Side-chain replacements in a minibinder against a Bacteroidota endonuclease

The target is an endonuclease from Bacteroidota, possibly a single domain of it, with this sequence: MHYIYAIKSEKDGRIYVGMSMDYQKRVIEHNSGKTKSTKGYLPWKLIYVERVLTRIEARTREKFLKAGSGKEFLKGLDLQNAPIVQWIE

The binder is a 73-residue miniprotein that starts as: PPVLMKVIATRLTENEARIVIELGDTLIFINYTGVKGQSDEQFDRRARRVAREVAEEFGINSVEIELELREAQ

This is the structural model for those sequences.
């Protein structure tokens, strides 16, 4: 099974998207401070996991979710978890 | 015909929830917080909103959402 996962920095709210066959292990590794791209933004919270059947599909989904529109989708999920900010229109 | 999304929305703790979405062969897990004090109606409404955002992301114009609310043991 292939997983695409997204973690959100509790420090500044940025999104990191990764692909793994063991996303739980990867999230633990990110939070251990051993990954250069993510260690400056600890701690990270898992917000999204997508399971797909093939590596090709997983790579396609990862590329999309890493792009600006994909990250805006993921951030939209997070705003549903934040203190309420009322948006007019 | 509309695409069927099967959704299980679970209150995990007082303030944490998980949505599991079945969409064809794809399974999606979304964890979120900020559910403390929500009625079942509010929780249902939020879960359906998240499911529709997922449908939009997948380019699906017409969906039928079958949603079940659960409480963690």
């Amino acid at each position: 099974m292939h997983y695409i996962y997204a973690i959100k920095s509790e420090k500044d709210g940025r999104i990191y998207v990764g692909m793994s066959m063991d996303y739980q292990k990867r999230v633990i590794e990110h939070n251990s401070g051993k990954t250069k791209s993510t260690k400056g933004y600890l701690p990270w919270k898992l917000i999204y996991v997508e399971r797909v059947l093939t590596r090709i599909e997983a790579r396609t989904r990862e590329k999309f979710l890493k792009a600006g529109s994909g990250k805006e989708f993921l951030k939209g999920l997070d705003l549903q978890n934040a203190p309420i900010v009322q948006w007019i229109e | 015909p509309p695409v069927l999304m099967k959704v299980i929305a679970t209150r995990l703790t007082e303030n944490e929830a998980r949505i599991v979405i079945e969409l064809g062969d794809t399974l999606i897990f979304i964890n979120y917080t900020g559910v403390k004090g929500q009625s079942d109606e509010q929780f249902d409404r939020r879960a359906r909103r998240v499911a529709r955002e997922v449908a939009e992301e997948f380019g699906i114009n017409s969906v039928e959402i079958e949603l079940e609310l659960r409480e963690a043991q």

The site combines a target strand running from Lys45 to Arg51, helical residues including Arg61, Phe64, Phe73, Leu77 and Asp78, and loops carrying Leu53 and Leu79 to Ala82. The binder's third strand pairs with the target strand through backbone hydrogen bonds, while its helix lies against the target's helices. All structures and binding changes here come from computational prediction, not from laboratory measurement.

Each mutant is compared with the parent sequence, meaning the best design up to that point. Replacements are always in the binder, and target residues are identified as such.

The first mutant carries p.Thr33Ser in the pairing strand, where threonine only grazes target Lys45, Gln80 and Asn81. It outperforms the parent sequence in predicted binding, and Ser33 is carried forward. The serine's backbone hydrogen-bonds to target Asn81, and binder Asn31 gains a bond to the backbone of target Leu46, although binder Thr26 leaves target Glu50. The strand may be settling a little differently.

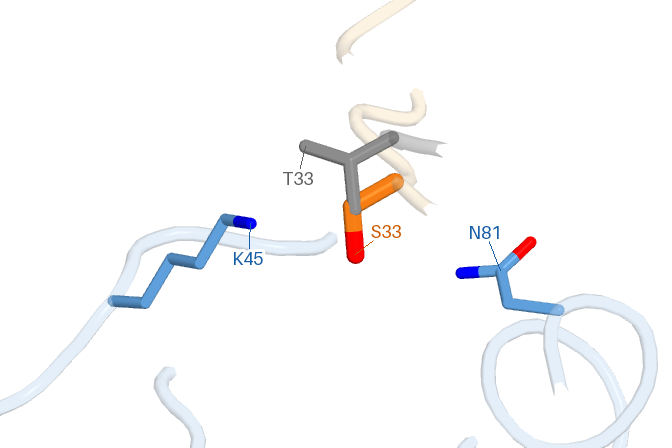
Binder p.Thr33Ser beside target Lys45 and Asn81, with the old side chain gray, the new one orange and target residues blue. The close-ups each come from a single predicted structure, whose polar contacts are dashed; the discussion ignores those that don't recur across predictions.

In p.Phe29Ile, the outgoing phenylalanine rests against target Val49 and pairs with its backbone. Here the replacement raises predicted binding greatly, and it joins the parent sequence. Ile29 keeps both contacts, while binder Arg46 and Arg49 lose theirs with target Asn81 and Gln80, respectively. The contacts do not explain the gain, but beta-branched residues such as isoleucine favor strands and may steady this one.

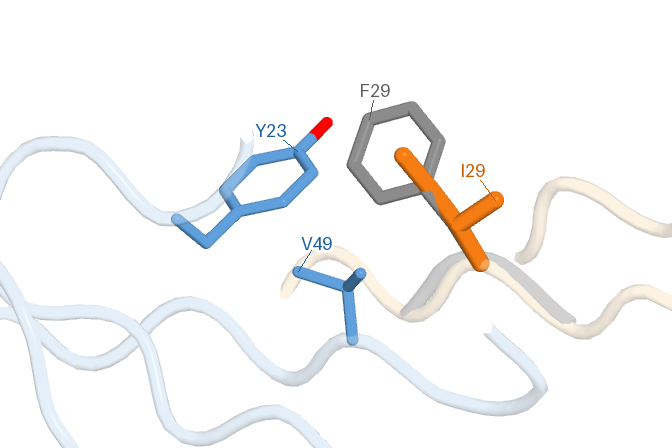
Binder p.Phe29Ile with target Tyr23 and Val49.

The next mutant combines p.Leu27Ile, p.Ile28Val and p.Ser33Asn. Leu27 pairs with and leans on target Arg51, Ile28 meets target Tyr48, and Ser33 now brushes target Lys45 and Asp78. Modelled binding after these replacements is much weaker. Each new residue keeps the same partners, so the cause is unclear, though the shorter valine may cover the tyrosine less well.

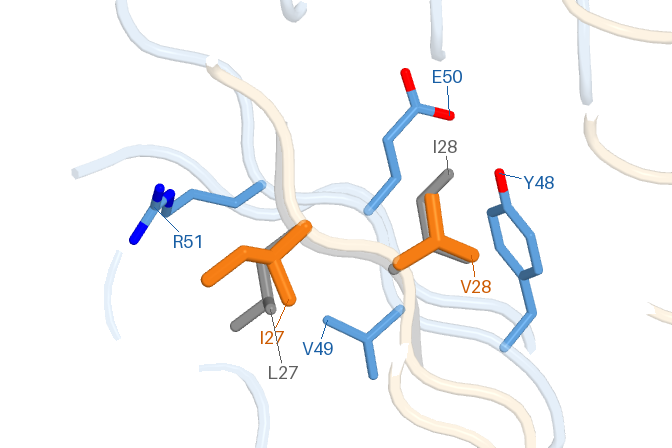
Binder p.Leu27Ile and p.Ile28Val along target Tyr48 to Arg51.

On the helix, p.Arg46Leu replaces an arginine that hydrogen-bonds to the backbone of target Leu79 and lies against target Gln80. Predicted affinity worsens sharply. Leu46 still reaches the glutamine, and binder Tyr32 gains packing and a hydrogen bond at target Leu77. A leucine side chain cannot donate a hydrogen bond, however, which probably loosens the hold on the target loop.

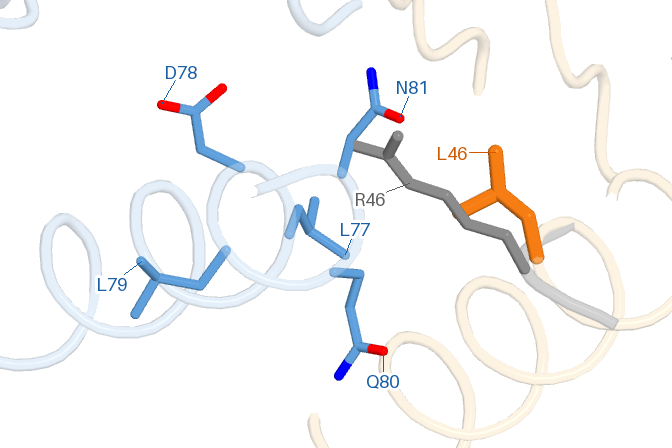
Binder p.Arg46Leu near target Leu77 to Asn81.

Another mutant carries p.Gln38Met, p.Val50Ala and p.Phe58Leu. Loop residue Gln38 has no consistent partner, Val50 skims target Leu77, and Phe58 skims target Tyr48, Glu50 and Arg61. Computed binding deteriorates markedly. Met38 and Ala50 make no lasting contact, and Leu58 slips off the tyrosine. Smaller helix side chains may underfill the interface, despite added packing by binder Ile28 and Tyr32.

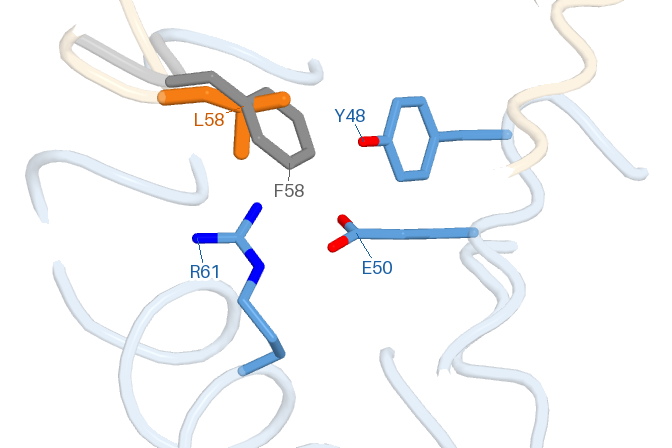
Binder p.Phe58Leu facing target Tyr48, Glu50 and Arg61.

Next come p.Asp25Asn, p.Leu27Gly and p.Ile30Trp. Asp25 sits against target Leu53, Leu27 pairs with target Arg51, and Ile30 contacts target Tyr48 and Leu77. What these replacements do is reduce predicted binding severely. The binder cannot be placed reliably, so its new contacts are unknown. A flexible glycine and a bulky tryptophan could each disturb the strand pairing.

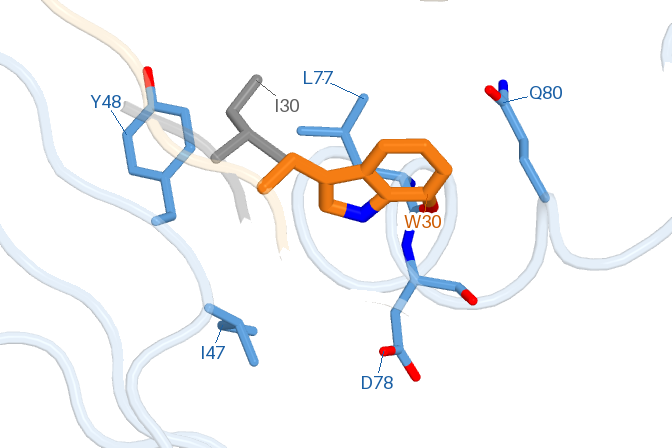
Binder p.Ile30Trp with target Ile47, Tyr48, Leu77, Asp78 and Gln80.

With p.Phe58Lys, lysine replaces the ring that lightly touches target Tyr48, Glu50 and Arg61. This mutant is predicted to outperform the parent sequence and takes its place. Lys58 forms a salt bridge with target Glu50, and binder Thr26 and Ile28 now pack against that glutamate too. The charge pairing seems to outweigh any repulsion from nearby target Arg61.

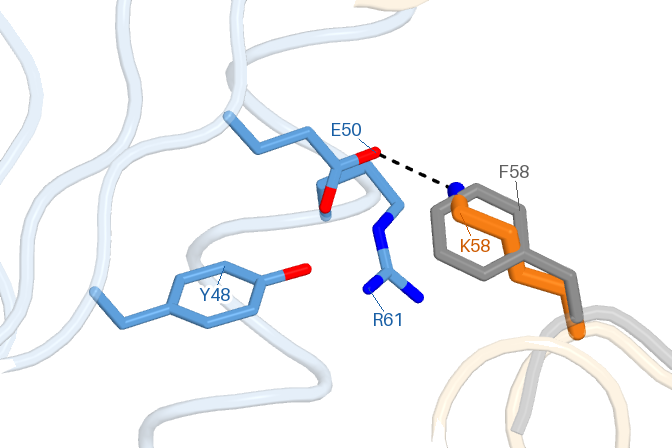
Binder p.Phe58Lys facing target Tyr48, Glu50 and Arg61.

The helix then receives p.Arg49Pro, p.Glu53Asp and p.Glu57Asp. Arg49 grazes target Asn81, and Glu53 grazes target Phe73, Gly76 and Leu77. Glu57 forms a salt bridge with target Arg61 and lies across target Phe64 and Phe73. Here the combination lowers predicted binding greatly. Pro49 meets target Trp87, Asp53 meets target Phe73, and Asp57 keeps its partners. These contacts offer no explanation, but proline lacks a backbone amide hydrogen and may distort the helix.

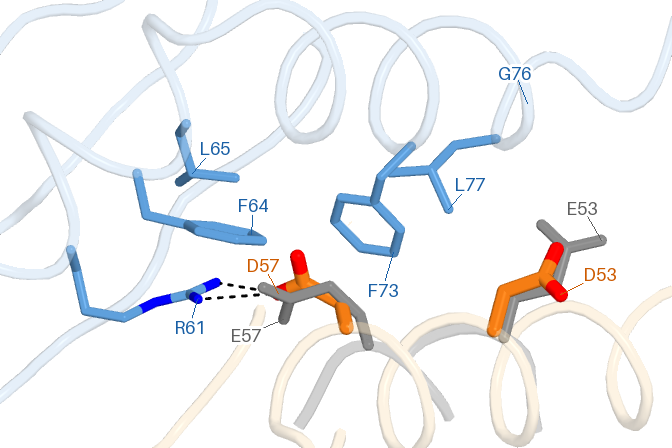
Binder p.Glu57Asp and p.Glu53Asp near target Arg61, Phe64, Phe73 and Leu77.

Taken alone, p.Ile30Trp replaces the isoleucine seated against target Tyr48 and Leu77. Expected binding afterward is much weaker. Trp30 keeps both partners and also reaches target Ile47, Leu74 and Asp78. Touching more residues need not mean fitting better, and the large ring probably crowds the space between the target's strand and helix.

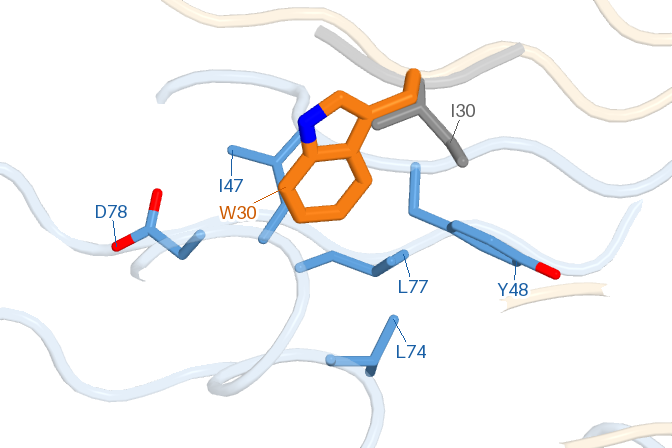
Binder p.Ile30Trp among target Ile47, Tyr48, Leu74, Leu77 and Asp78.

The following mutant joins p.Arg45Lys, p.Arg46Lys and p.Lys58Phe. Arg45 has no regular partner, Arg46 rests on target Gln80, and Lys58 pairs with target Glu50. Computed affinity worsens considerably. Lys45 stays unengaged, Lys46 moves to target Leu79, and the glutamate loses both its salt bridge and its packing with binder Thr26 and Ile28. That loss is a plausible contributor, though this mutant cannot separate the replacements.

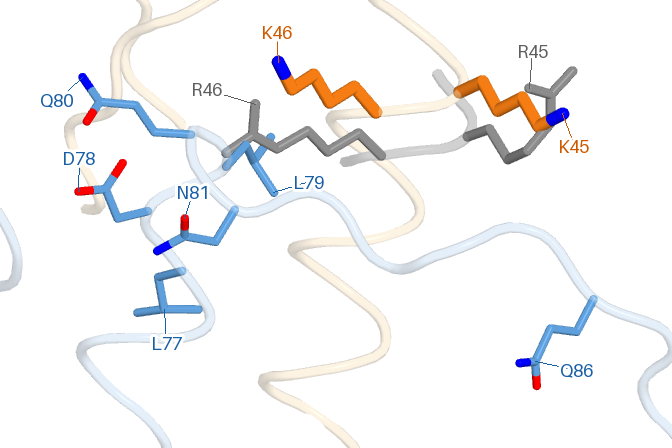
Binder p.Arg46Lys and p.Arg45Lys with target Leu77 to Asn81 and Gln86.

In the mutant with p.Tyr32Ile, p.Ser33Thr and p.Glu53Ala, the old contacts are all glancing: Tyr32 with target Leu77 and Asp78, Ser33 with target Asp78 and Gln80, and Glu53 with target Phe73, Gly76 and Leu77. Predicted binding improves, and all three enter the parent sequence. Thr33 hydrogen-bonds to target Asp78 through both backbone and side chain, and the backbone of binder Gly34 bonds to target Gln80. Ile32 and Ala53 remain peripheral. The new bonds may help, but serine fared better earlier, so any advantage of threonine probably depends on its surroundings.

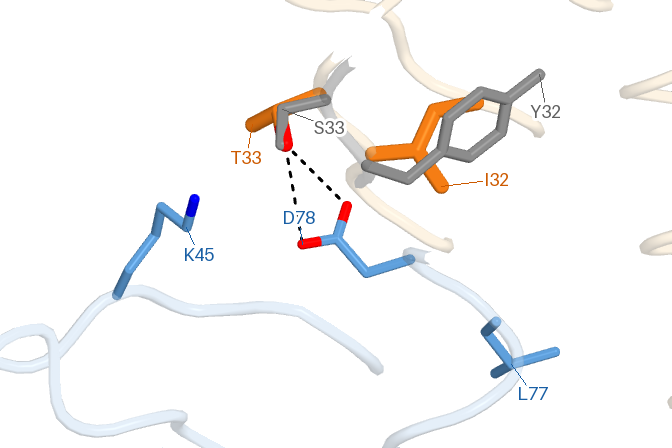
Binder p.Ser33Thr and p.Tyr32Ile beside target Lys45, Leu77 and Asp78.

The replacement p.Ile28Arg puts a charge where isoleucine covers target Tyr48 and Glu50. Its effect is to reduce modelled binding steeply. Arg28 hydrogen-bonds to the tyrosine and forms a salt bridge with the glutamate, but sits close to target Arg61. Binder Lys58 loses its own salt bridge, and binder Thr26 and Val54 lose packing. The arginine appears to compete for a partner that is already taken.

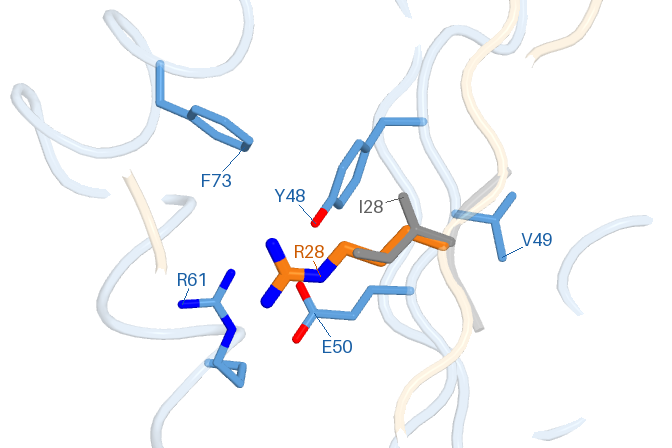
Binder p.Ile28Arg with target Tyr48, Glu50, Arg61 and Phe73.

By itself, p.Lys58Phe exchanges the lysine paired with target Glu50 for the starting residue. The mutant falls far short of the parent sequence in predicted binding. Phe58 makes only faint contact, the binder shifts, Thr26 and Ile28 leave the glutamate, and Gly34 loses its bond to target Gln80. This suggests that the salt bridge helps position the whole binder.

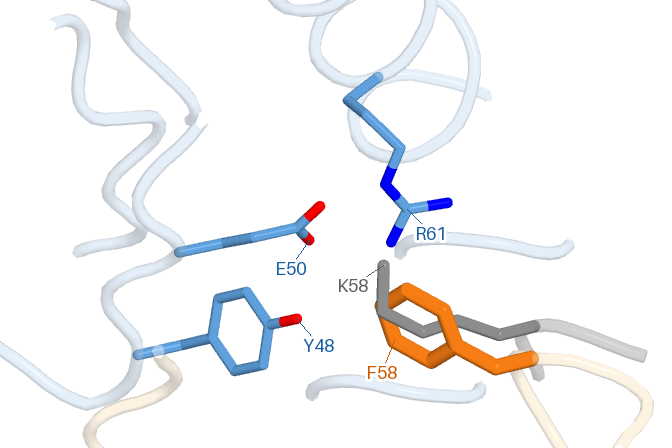
Binder p.Lys58Phe facing target Tyr48, Glu50 and Arg61.

Another combination is p.Ile28Asn, p.Arg46Met and p.Arg49Thr. Ile28 covers target Tyr48 and Glu50, Arg46 now bonds to the backbone of target Asp78, and Arg49 leans on target Asn81. Here the replacements lower computed binding drastically, and no dependable bound arrangement emerges. Giving up both nonpolar strand packing and the arginine contacts may be responsible.

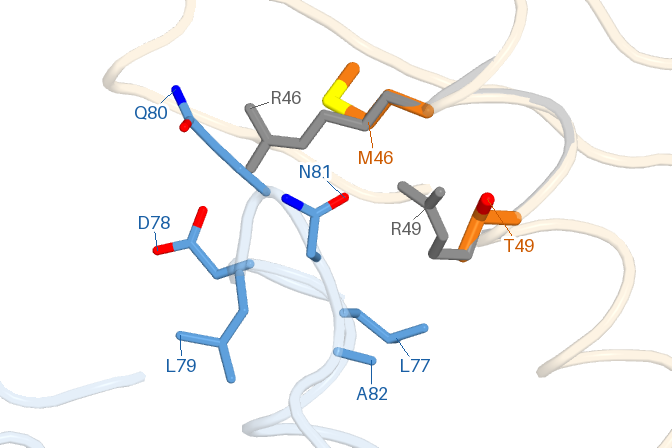
Binder p.Arg49Thr and p.Arg46Met, overlaid on the parent sequence's pose, near target Leu77 to Ala82.

With p.Asp25Ile, p.Thr33His and p.Glu57Asp, the outgoing aspartate touches target Leu53, the threonine bonds to target Asp78, and the glutamate engages target Arg61, Phe64 and Phe73. Predicted binding after these replacements is weaker. Ile25 adds a backbone bond to target Arg51, and His33 trades the side-chain bond to target Asp78 for one to target Lys45. Asp57 keeps the salt bridge but misses target Phe64. Since Asp57 reached that ring in an earlier mutant, its shorter length is unlikely to be the whole explanation.

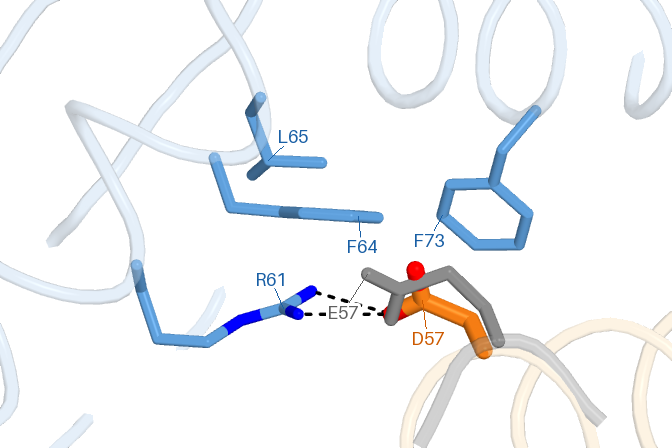
Binder p.Glu57Asp with target Arg61, Phe64, Leu65 and Phe73.

The replacements p.Leu27Trp, p.Ile28Trp and p.Arg49Ser alter the leucine on target Arg51, the isoleucine on target Tyr48 and Glu50, and the arginine on target Asn81. Expected affinity worsens. Trp27 additionally reaches target Tyr3 and Val49, Trp28 hydrogen-bonds to target Tyr48, and Ser49 to target Gln80. Although the strand gains further bonds to target Arg51, binder Thr26, Gly34 and Val54 lose target Glu50, Gln80 and Phe73, respectively. Accommodating the rings may compromise the fit elsewhere.

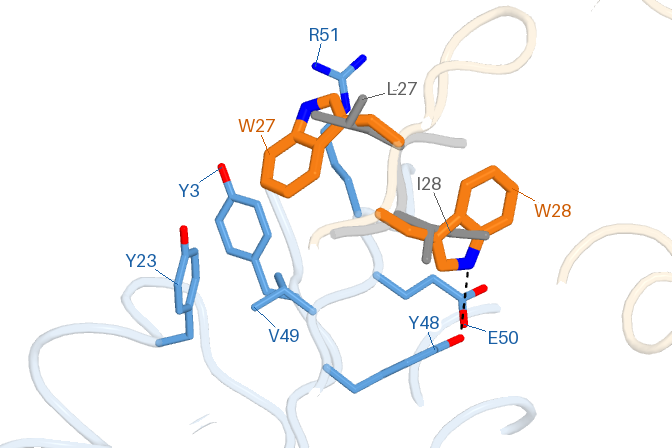
Binder p.Leu27Trp and p.Ile28Trp with target Tyr3, Tyr23 and Tyr48 to Arg51.

The best design of the series carries p.Phe29Ile, p.Tyr32Ile, p.Glu53Ala and p.Phe58Lys, with position 33 back at threonine. Its predicted binding is far better than that of the start, and its interface is modelled with confidence. Its sequence is: PPVLMKVIATRLTENEARIVIELGDTLIIINITGVKGQSDEQFDRRARRVARAVAEEKGINSVEIELELREAQ

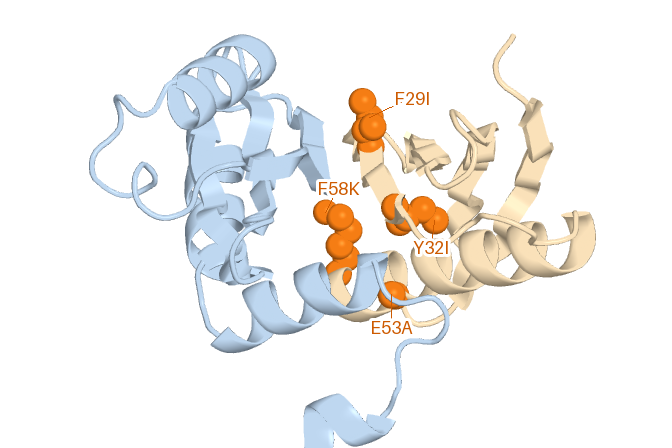
The whole complex, with the target pale blue, the binder pale orange and side chains that differ from the start as orange spheres.

Against this target, the predictions favor a binder strand whose positions 27, 29 and 31 pair with the backbone of target Arg51, Val49 and Ile47. Medium-sized aliphatic side chains suit its middle: leucine at 27 and isoleucine at 28, 29 and 30, with 28 and 30 both resting on target Tyr48. Position 33 suits a small hydroxyl residue, serine or threonine according to context.

On the helix, the predictions favor lysine at 58 for target Glu50 and arginine at 46 for the backbone around target Asp78 and Leu79. The best design also keeps Val54 against target Phe73 and Glu57 against target Arg61, Phe64 and Phe73, though neither position is tested alone.

Single replacements argue against phenylalanine at 29 or 58, tryptophan at 30, arginine at 28 and leucine at 46. Glycine in the strand and proline in the helix also look unfavorable, but appear only in combinations. Overall, the predictions favor compact strand packing and well-placed charges over side chains that simply touch more of the target.